Q: The target is an NYN domain-containing protein from Pseudomonadota: MSVNDKREWEIALRGLKRFFDEGMAVWPREKFDSLFSSKEVANSHYVLEALKSLELQGAIILVGTDDLYIRIIRI

The starting binder is a nanobody, numbered sequentially along its chain: QVQLVESGGGLVQPGGSLRLSCAASGRWGSNKAMNWVRQPPGKGLEWVSGISKSGRFSVYADSVEGRFTIIRDNDKKMVYLQMTSLKTEDTAVYYCAKDFAFLRDEYDGLDSEGQGTQVTVSS

In silico complex, binder last:
């Protein structure tokens, strides 16, 4: 379970980097979540903590009420 | 100075189609992603669709996915939004922009933004 969540996170990050390199830095949370195989994985403890870690590092900004959007600063 | 000019809006019945255009003048950001955002009557801005700088990737809000198509032509400095199966909920002023306008007050504002084009879907 947690090993699968880590692998899905790593795949999603590689995809985000490709999109970010193409100028796509602002993501609706719904579309970010669709990078994972399911909403259960997207809302997993691992993924939520990984997002929080990126936010604490200044790598992303979670925007709006209920974090409706993700702005990527660096990835 | 970059200006973006939206056009192609109008009055249509539910189920109808429209194609919006966004023409850039001045320095075109062919190295920038482009977006359509809309402002329904009496509401804030809502992101509709985005397209990567090369045109290779496009993303849509769930409310329009399957009905709208974003297209860019970097040679002509144009971005388009092909809208089909229009609903009354699609009624709004539509803008093209590099960044989402709703983020302007908290982060950085839009790099440039036109007057928008009105789409009205009504029986």
């Amino acid at each position: 379970m947690s090993v699968n969540d880590k692998r899905e996170w790593e795949i999603a990050l590689r995809g985000l980097k490709r999109f970010f390199d193409e100028g796509m830095a602002v993501w609706p949370r719904e579309k970010f979540d669709s990078l994972f195989s399911s909403k259960e994985v997207a809302n997993s403890h691992y993924v939520l903590e990984a997002l929080k870690s990126l936010e604490l590092q200044g790598a992303i900004i979670l925007v709006g009420t209920d974090d409706l959007y993700i702005r990527i600063i660096r990835i | 100075q970059v200006q973006l000019v939206e056009s192609g809006g109008g009055l249509v019945q539910p189920g109808g189609s429209l194609r919006l255009s966004c023409a850039a003048s001045g320095r075109w950001g062919s190295n920038k992603a482009m977006n359509w955002v809309r402002q329904p009557p009496g509401k804030g801005l809502e992101w509709v669709s985005g397209i990567s700088k090369s045109g290779r990737f496009s993303v849509y809000a769930d409310s329009v996915e399957g009905r709208f198509t974003i297209i860019r032509d970097n040679d002509k400095k144009m971005v388009y939004l092909q809208m089909t199966s229009l609903k009354t909920e699609d009624t709004a002023v539509y803008y093209c922009a590099k960044d989402f306008a709703f983020l302007r007050d908290e982060y950085d504002g839009l790099d440039s933004e036109g007057q928008g084009t009105q789409v009205t879907v009504s029986s």

Where do they meet?

A: Mainly along target residues Arg18 to Lys31. Binder Ser52, Lys53 and Ser54 hydrogen-bond to the target's helical Glu22, while binder Ala33, Trp47, Val59 and Phe100 cover the loop that follows. Both structures and outcomes here are computed, with nothing measured in a lab.

Q: What do F102L and Y107F do together?

A: Binder Phe102 rests on target Tyr69, and Tyr107 on target Val63. Computed binding holds about level, so the starting design remains the incumbent. Leu102 only grazes Val63 and Phe107 has no lasting contact, suggesting that both original contacts are dispensable.

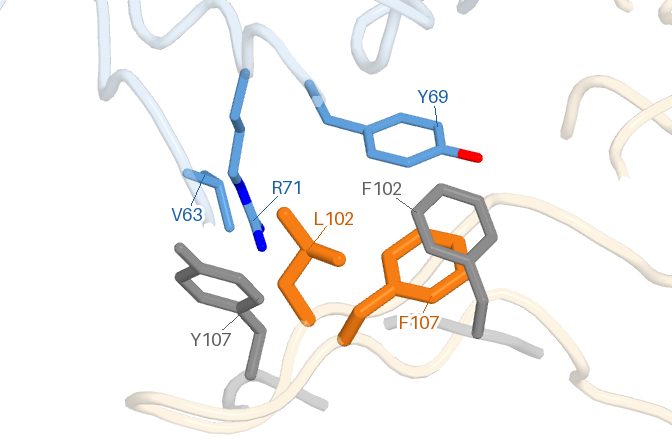
F102L and Y107F near target Val63, Tyr69 and Arg71, with the old binder overlaid on the new pose, old side chains gray, new ones orange and target residues blue. Dashes in these pictures mark polar contacts in a single prediction; a bond that most other predictions lack is treated as absent in the text.

Q: And G29F with F102I?

A: Binder Gly29 has no stable target partner, while Phe102 meets target Tyr69. Computed binding goes up, making this mutant the incumbent. Neither new side chain touches the target consistently, so the contacts leave the gain unexplained.

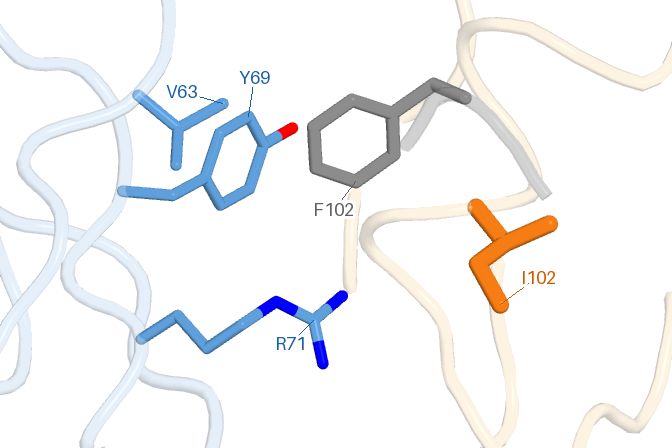
F102I near target Val63, Tyr69 and Arg71.

Q: How about D99Q with R104V?

A: Binder Asp99 forms a salt bridge with target Arg71, and Arg104 brushes target Leu68. The calculation disfavors the pair. Neither replacement holds a contact, and binder Val59 leaves target Trp27. The lost charge pair is a plausible cause, though this mutant cannot separate the mutations.

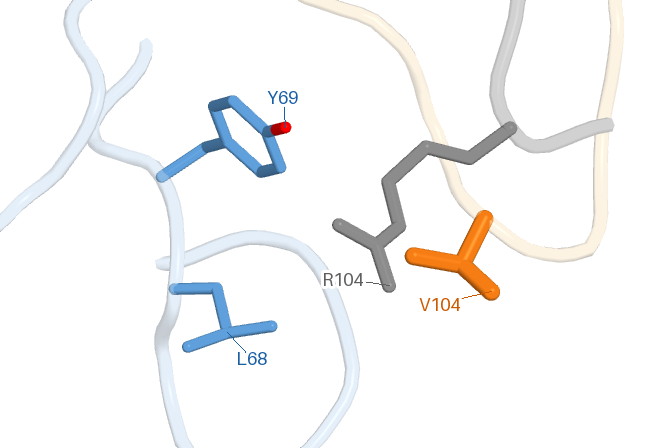
R104V beside target Leu68 and Tyr69.

Q: What does S54K do?

A: Binder Ser54 hydrogen-bonds to target Glu22 through both backbone and side chain. Computed binding goes down. Lys54 hardly reaches Glu22, although binder Asp62 gains contact with target Glu30. An opposite charge on a long, flexible chain apparently cannot replace well-placed hydrogen bonds.

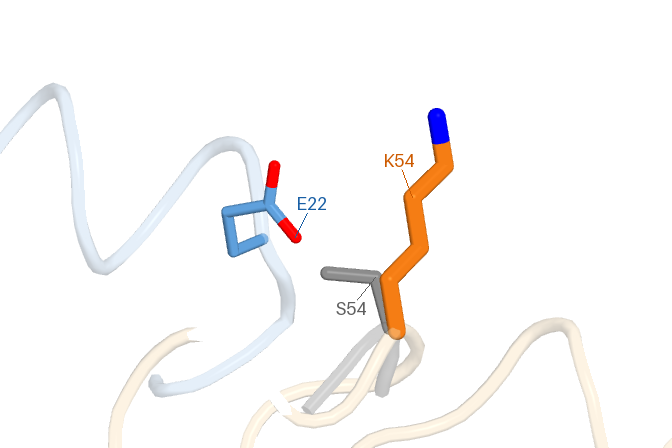
S54K beside target Glu22.

Q: And A101V?

A: Binder Ala101 lightly touches target Val26 and Arg71. Computed binding is essentially unchanged, and the incumbent stays. Val101 finds no steady partner, and binder Phe57 loses target Arg18, so these contacts seem to matter little.

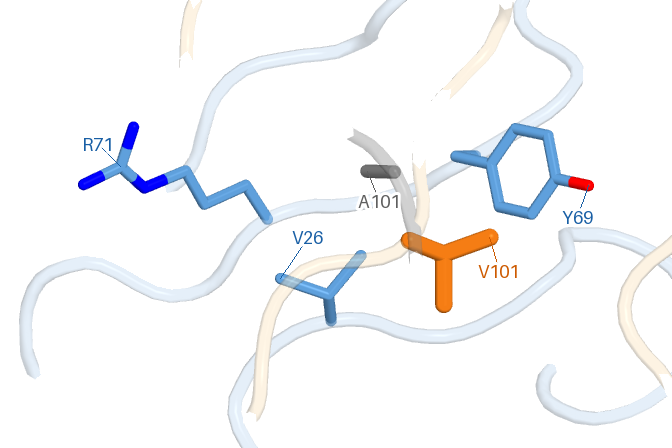
A101V near target Val26, Tyr69 and Arg71.

Q: What about S52H with F100G?

A: Binder Ser52 hydrogen-bonds to target Glu22 and lies against Met24; binder Phe100 covers target Val26, Pro28 and Tyr69. Computed binding goes down sharply, and the nanobody cannot be placed reliably. Histidine may crowd the serine's niche while glycine removes packing.

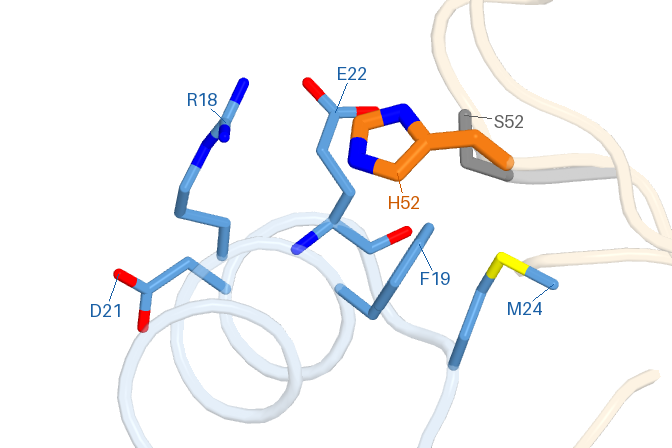
S52H overlaid on the earlier design's pose, near target Phe19, Glu22 and Met24.

Q: How does D99Y fare?

A: It replaces the binder aspartate paired with target Arg71, and is disfavored by the calculation. Tyr99 makes no persistent contact. This single mutation points to the value of the carboxylate itself.

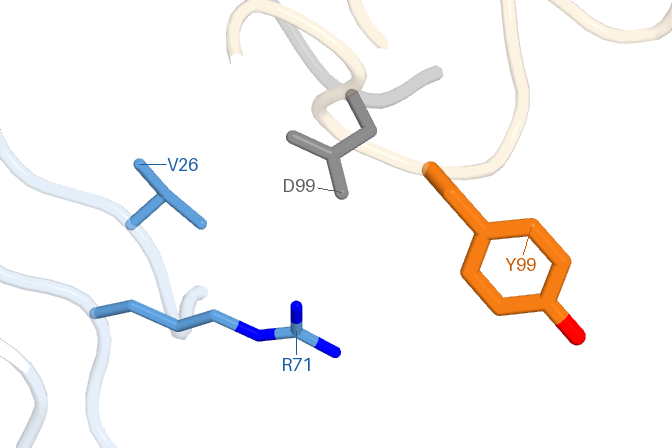
D99Y near target Val26 and Arg71.

Q: And D99G?

A: The same bridge to target Arg71 is involved. Computed binding goes down, and the pose becomes uncertain. Since tiny and bulky replacements both lose ground, missing charge is a likelier explanation than crowding.

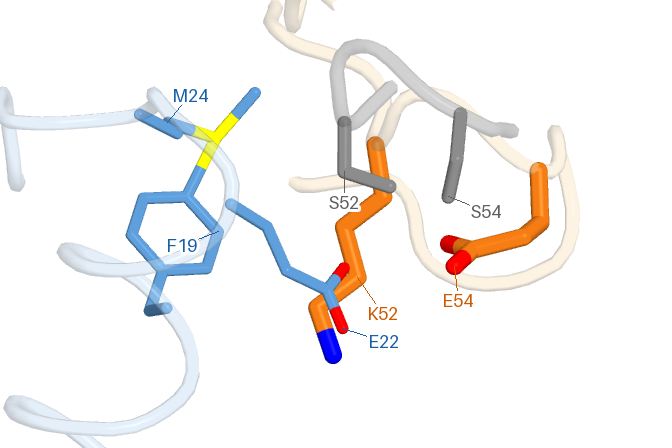
S52K and S54E, the subject of the following question, near target Phe19, Glu22 and Met24.

Q: What happens with S52K and S54E?

A: Both binder serines hydrogen-bond to target Glu22. The calculation strongly disfavors this mutant and yields no dependable pose. Both hydroxyls are gone, and Glu54 would probably repel the target glutamate.

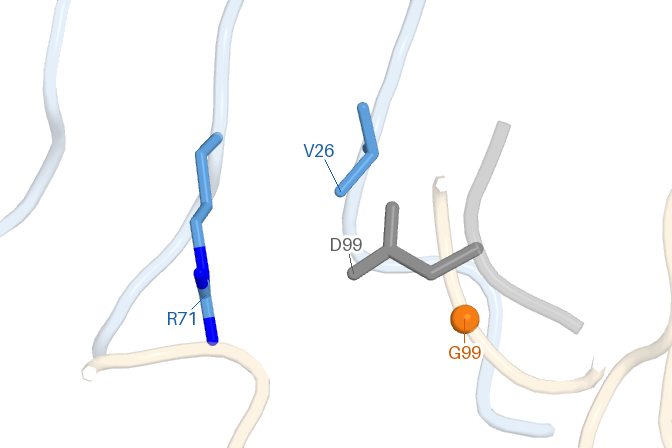
D99G, from the preceding question, near target Val26 and Arg71.

Q: What about V59F with L110V?

A: Binder Val59 sits against target Met24, Trp27 and Lys31; binder Leu110 has no regular contact. Computed binding goes up, and this becomes the incumbent. Phe59 meets target Phe19, Met24 and Trp27, while Val110 stays unengaged. The ring plausibly fills this hydrophobic patch better, though its effect is not isolated.

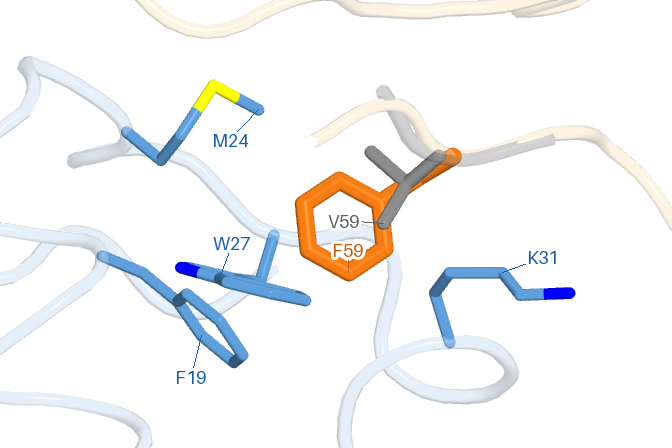
V59F among target Phe19, Met24, Trp27 and Lys31.

Q: And G55R with F57H?

A: Binder Gly55 skims target Glu22, and Phe57 lies across target Arg18, Phe19 and Glu22. Computed binding goes far down, leaving no trustworthy pose. The binder's turn may need glycine's flexibility, or the more polar histidine may cover the helix poorly.

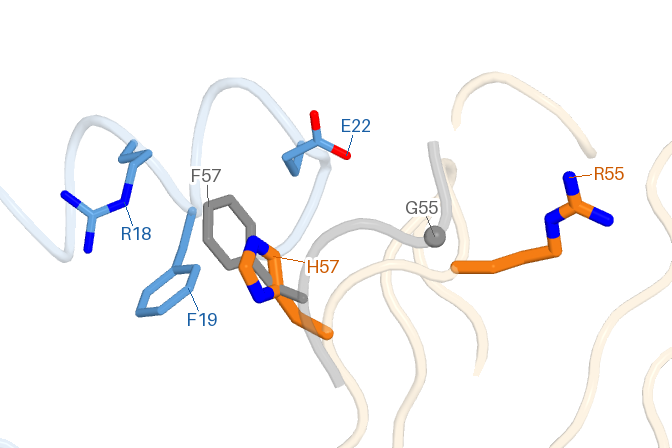
G55R and F57H near target Arg18, Phe19 and Glu22.

Q: How do A33W and G55Y fare?

A: Binder Ala33 nestles against target Gly23 and Met24, with Gly55 at the edge of target Glu22. The pair is heavily disfavored by the calculation, and no clear arrangement emerges. One or both sites probably lack room for a ring.

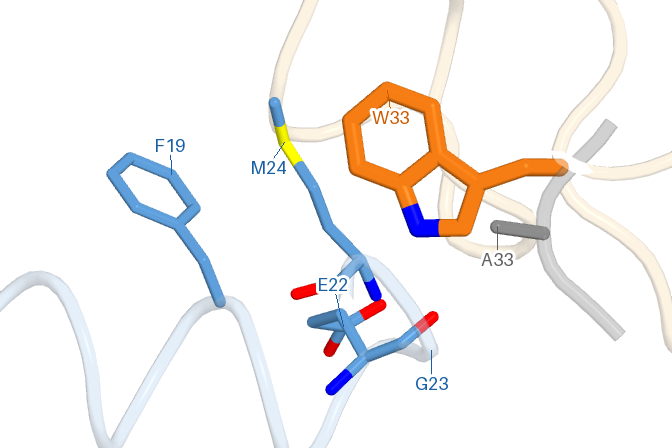
A33W near target Phe19, Glu22, Gly23 and Met24.

Q: What about S52N with R56H?

A: Binder Ser52 contacts target Glu22 and Met24, while binder Arg56 lies near the similarly charged target Arg18. Computed binding goes down steeply, without a reliable pose. Even asparagine may not match serine's hydrogen-bond geometry, though His56 could share the blame.

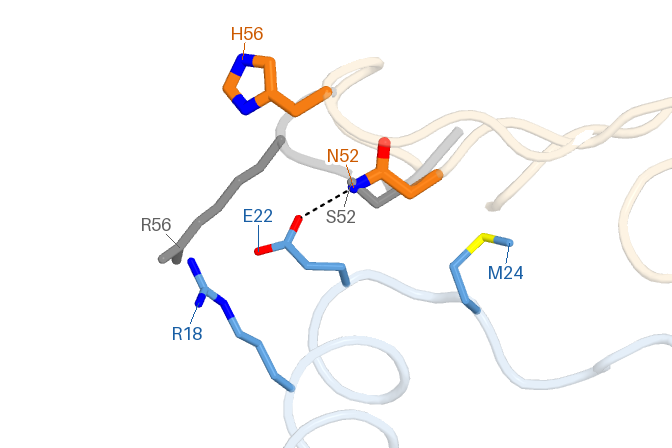
S52N and R56H near target Arg18, Glu22 and Met24.

Q: And R56K alone?

A: Binder Arg56 again starts beside target Arg18. The calculation favors lysine, giving a new incumbent. Lys56 remains near that positive charge, and binder Phe100 loses target Pro28, so the contacts offer no clear reason.

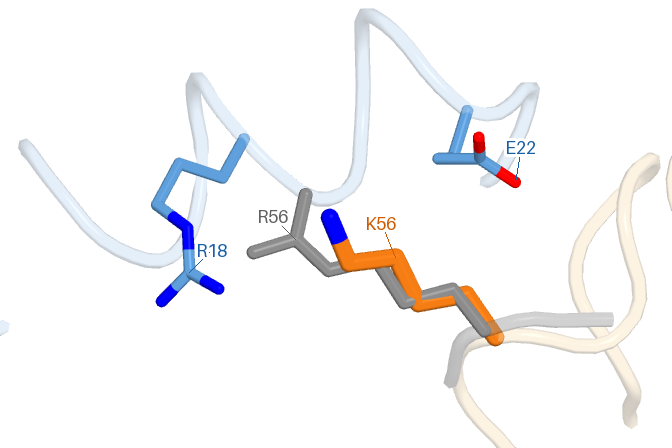
R56K near target Arg18 and Glu22.

Q: What does F100E do?

A: Binder Phe100 leans on target Val26 and Tyr69. Computed binding goes up, and the mutant takes over as incumbent. Glu100 only grazes target Val26 and Arg71, but the pose shifts. Binder Asp99 now touches target Met24 and hydrogen-bonds to the target's Ala25 backbone. Target Lys31 gains packing from binder Phe59, while losing its hydrogen bond to binder Tyr60 and salt bridges to binder Asp62 and Glu65. The benefit probably comes from this reseating.

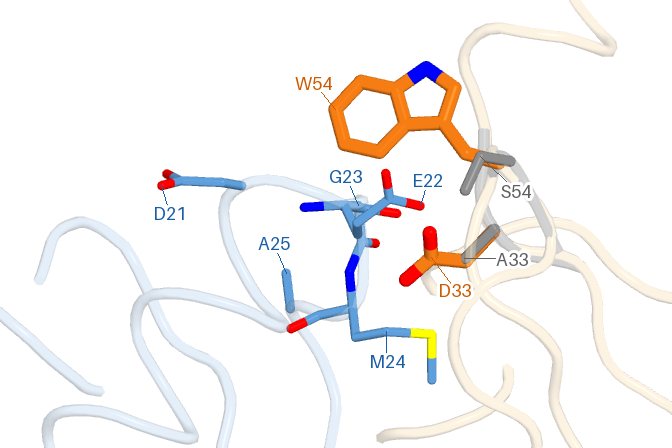
A33D and S54W, the subject of the following question, overlaid on the earlier design's pose near target Glu22, Gly23 and Met24.

Q: Against the preceding incumbent, before F100E, how do A33D and S54W compare?

A: There, binder Ala33 touches target Met24, and Ser54 hydrogen-bonds to target Glu22. Computed binding goes down greatly, and the placement is unresolved. Burying a charge and removing a bonding hydroxyl could each be costly.

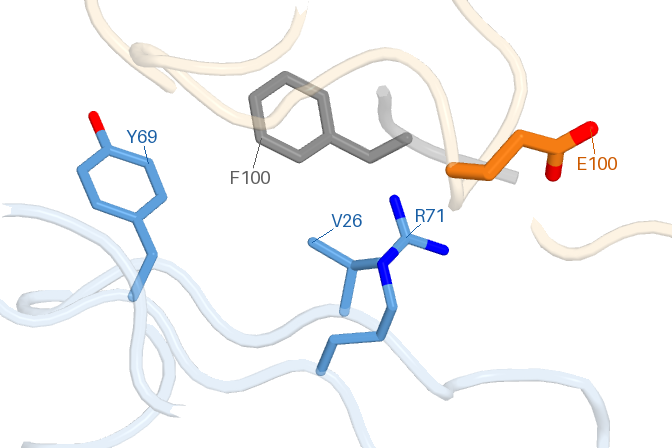
F100E, from the preceding question, near target Val26, Tyr69 and Arg71.

Q: With F100E in place, what about A33D and R104F?

A: Binder Ala33 lies against target Gly23 and Met24, and Arg104 now forms a salt bridge with target Asp67. The calculation strongly disfavors the pair, with no credible pose. Aspartate may suit that snug site poorly, but it is never tested alone, and losing the bridge could also matter.

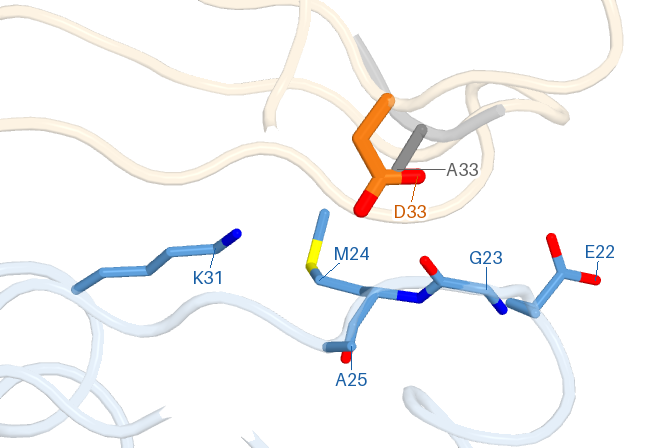
A33D near target Glu22, Gly23, Met24 and Lys31.

Q: And S52D?

A: Binder Ser52 still hydrogen-bonds to target Glu22 and touches Met24. Computed binding goes down. Asp52 keeps the packing but trades the hydrogen bond for a close like charge. Binder Ser54 loses its backbone bond to Glu22, although binder Lys53 gains a bond to the backbone of target Asp21. Repulsion likely disturbs the network.

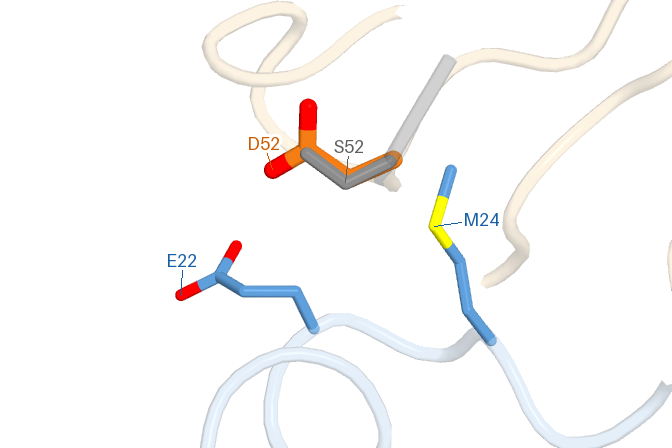
S52D beside target Glu22 and Met24.

Q: Which design comes out best overall?

A: The one carrying G29F, R56K, V59F, F100E, F102I and L110V. Its computed binding is far above the start's, with moderate confidence in the predicted interface.

Its sequence is: QVQLVESGGGLVQPGGSLRLSCAASGRWFSNKAMNWVRQPPGKGLEWVSGISKSGKFSFYADSVEGRFTIIRDNDKKMVYLQMTSLKTEDTAVYYCAKDEAILRDEYDGVDSEGQGTQVTVSS

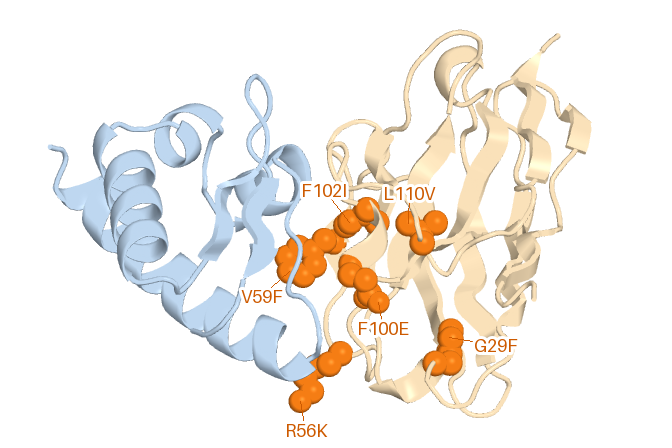
The final complex, with the target pale blue, the binder pale orange and side chains that differ from the start as orange spheres.

Q: What does this target want from a binder?

A: The predictions favor small hydrogen-bond donors, binder Ser52 and Ser54, around target Glu22. They favor aromatic rings at binder positions 57 and 59 over the patch containing target Phe19, Met24 and Trp27. They also favor binder Asp99, which ends up bonding to the backbone of target Ala25 and Val26 and pairing with target Lys31 instead of Arg71.

Around that core, binder Trp47, Ile102 and Leu103 cover target Val26 and Pro28, and binder Arg104 pairs with target Asp67. The calculation prefers lysine to arginine at binder position 56 and glutamate to phenylalanine at 100, perhaps for indirect reasons.

The predictions argue against bulk or charge in place of either serine, and against removing the acid at 99. On the weaker evidence of paired mutations, they also favor keeping binder positions 33 and 55 small and uncharged.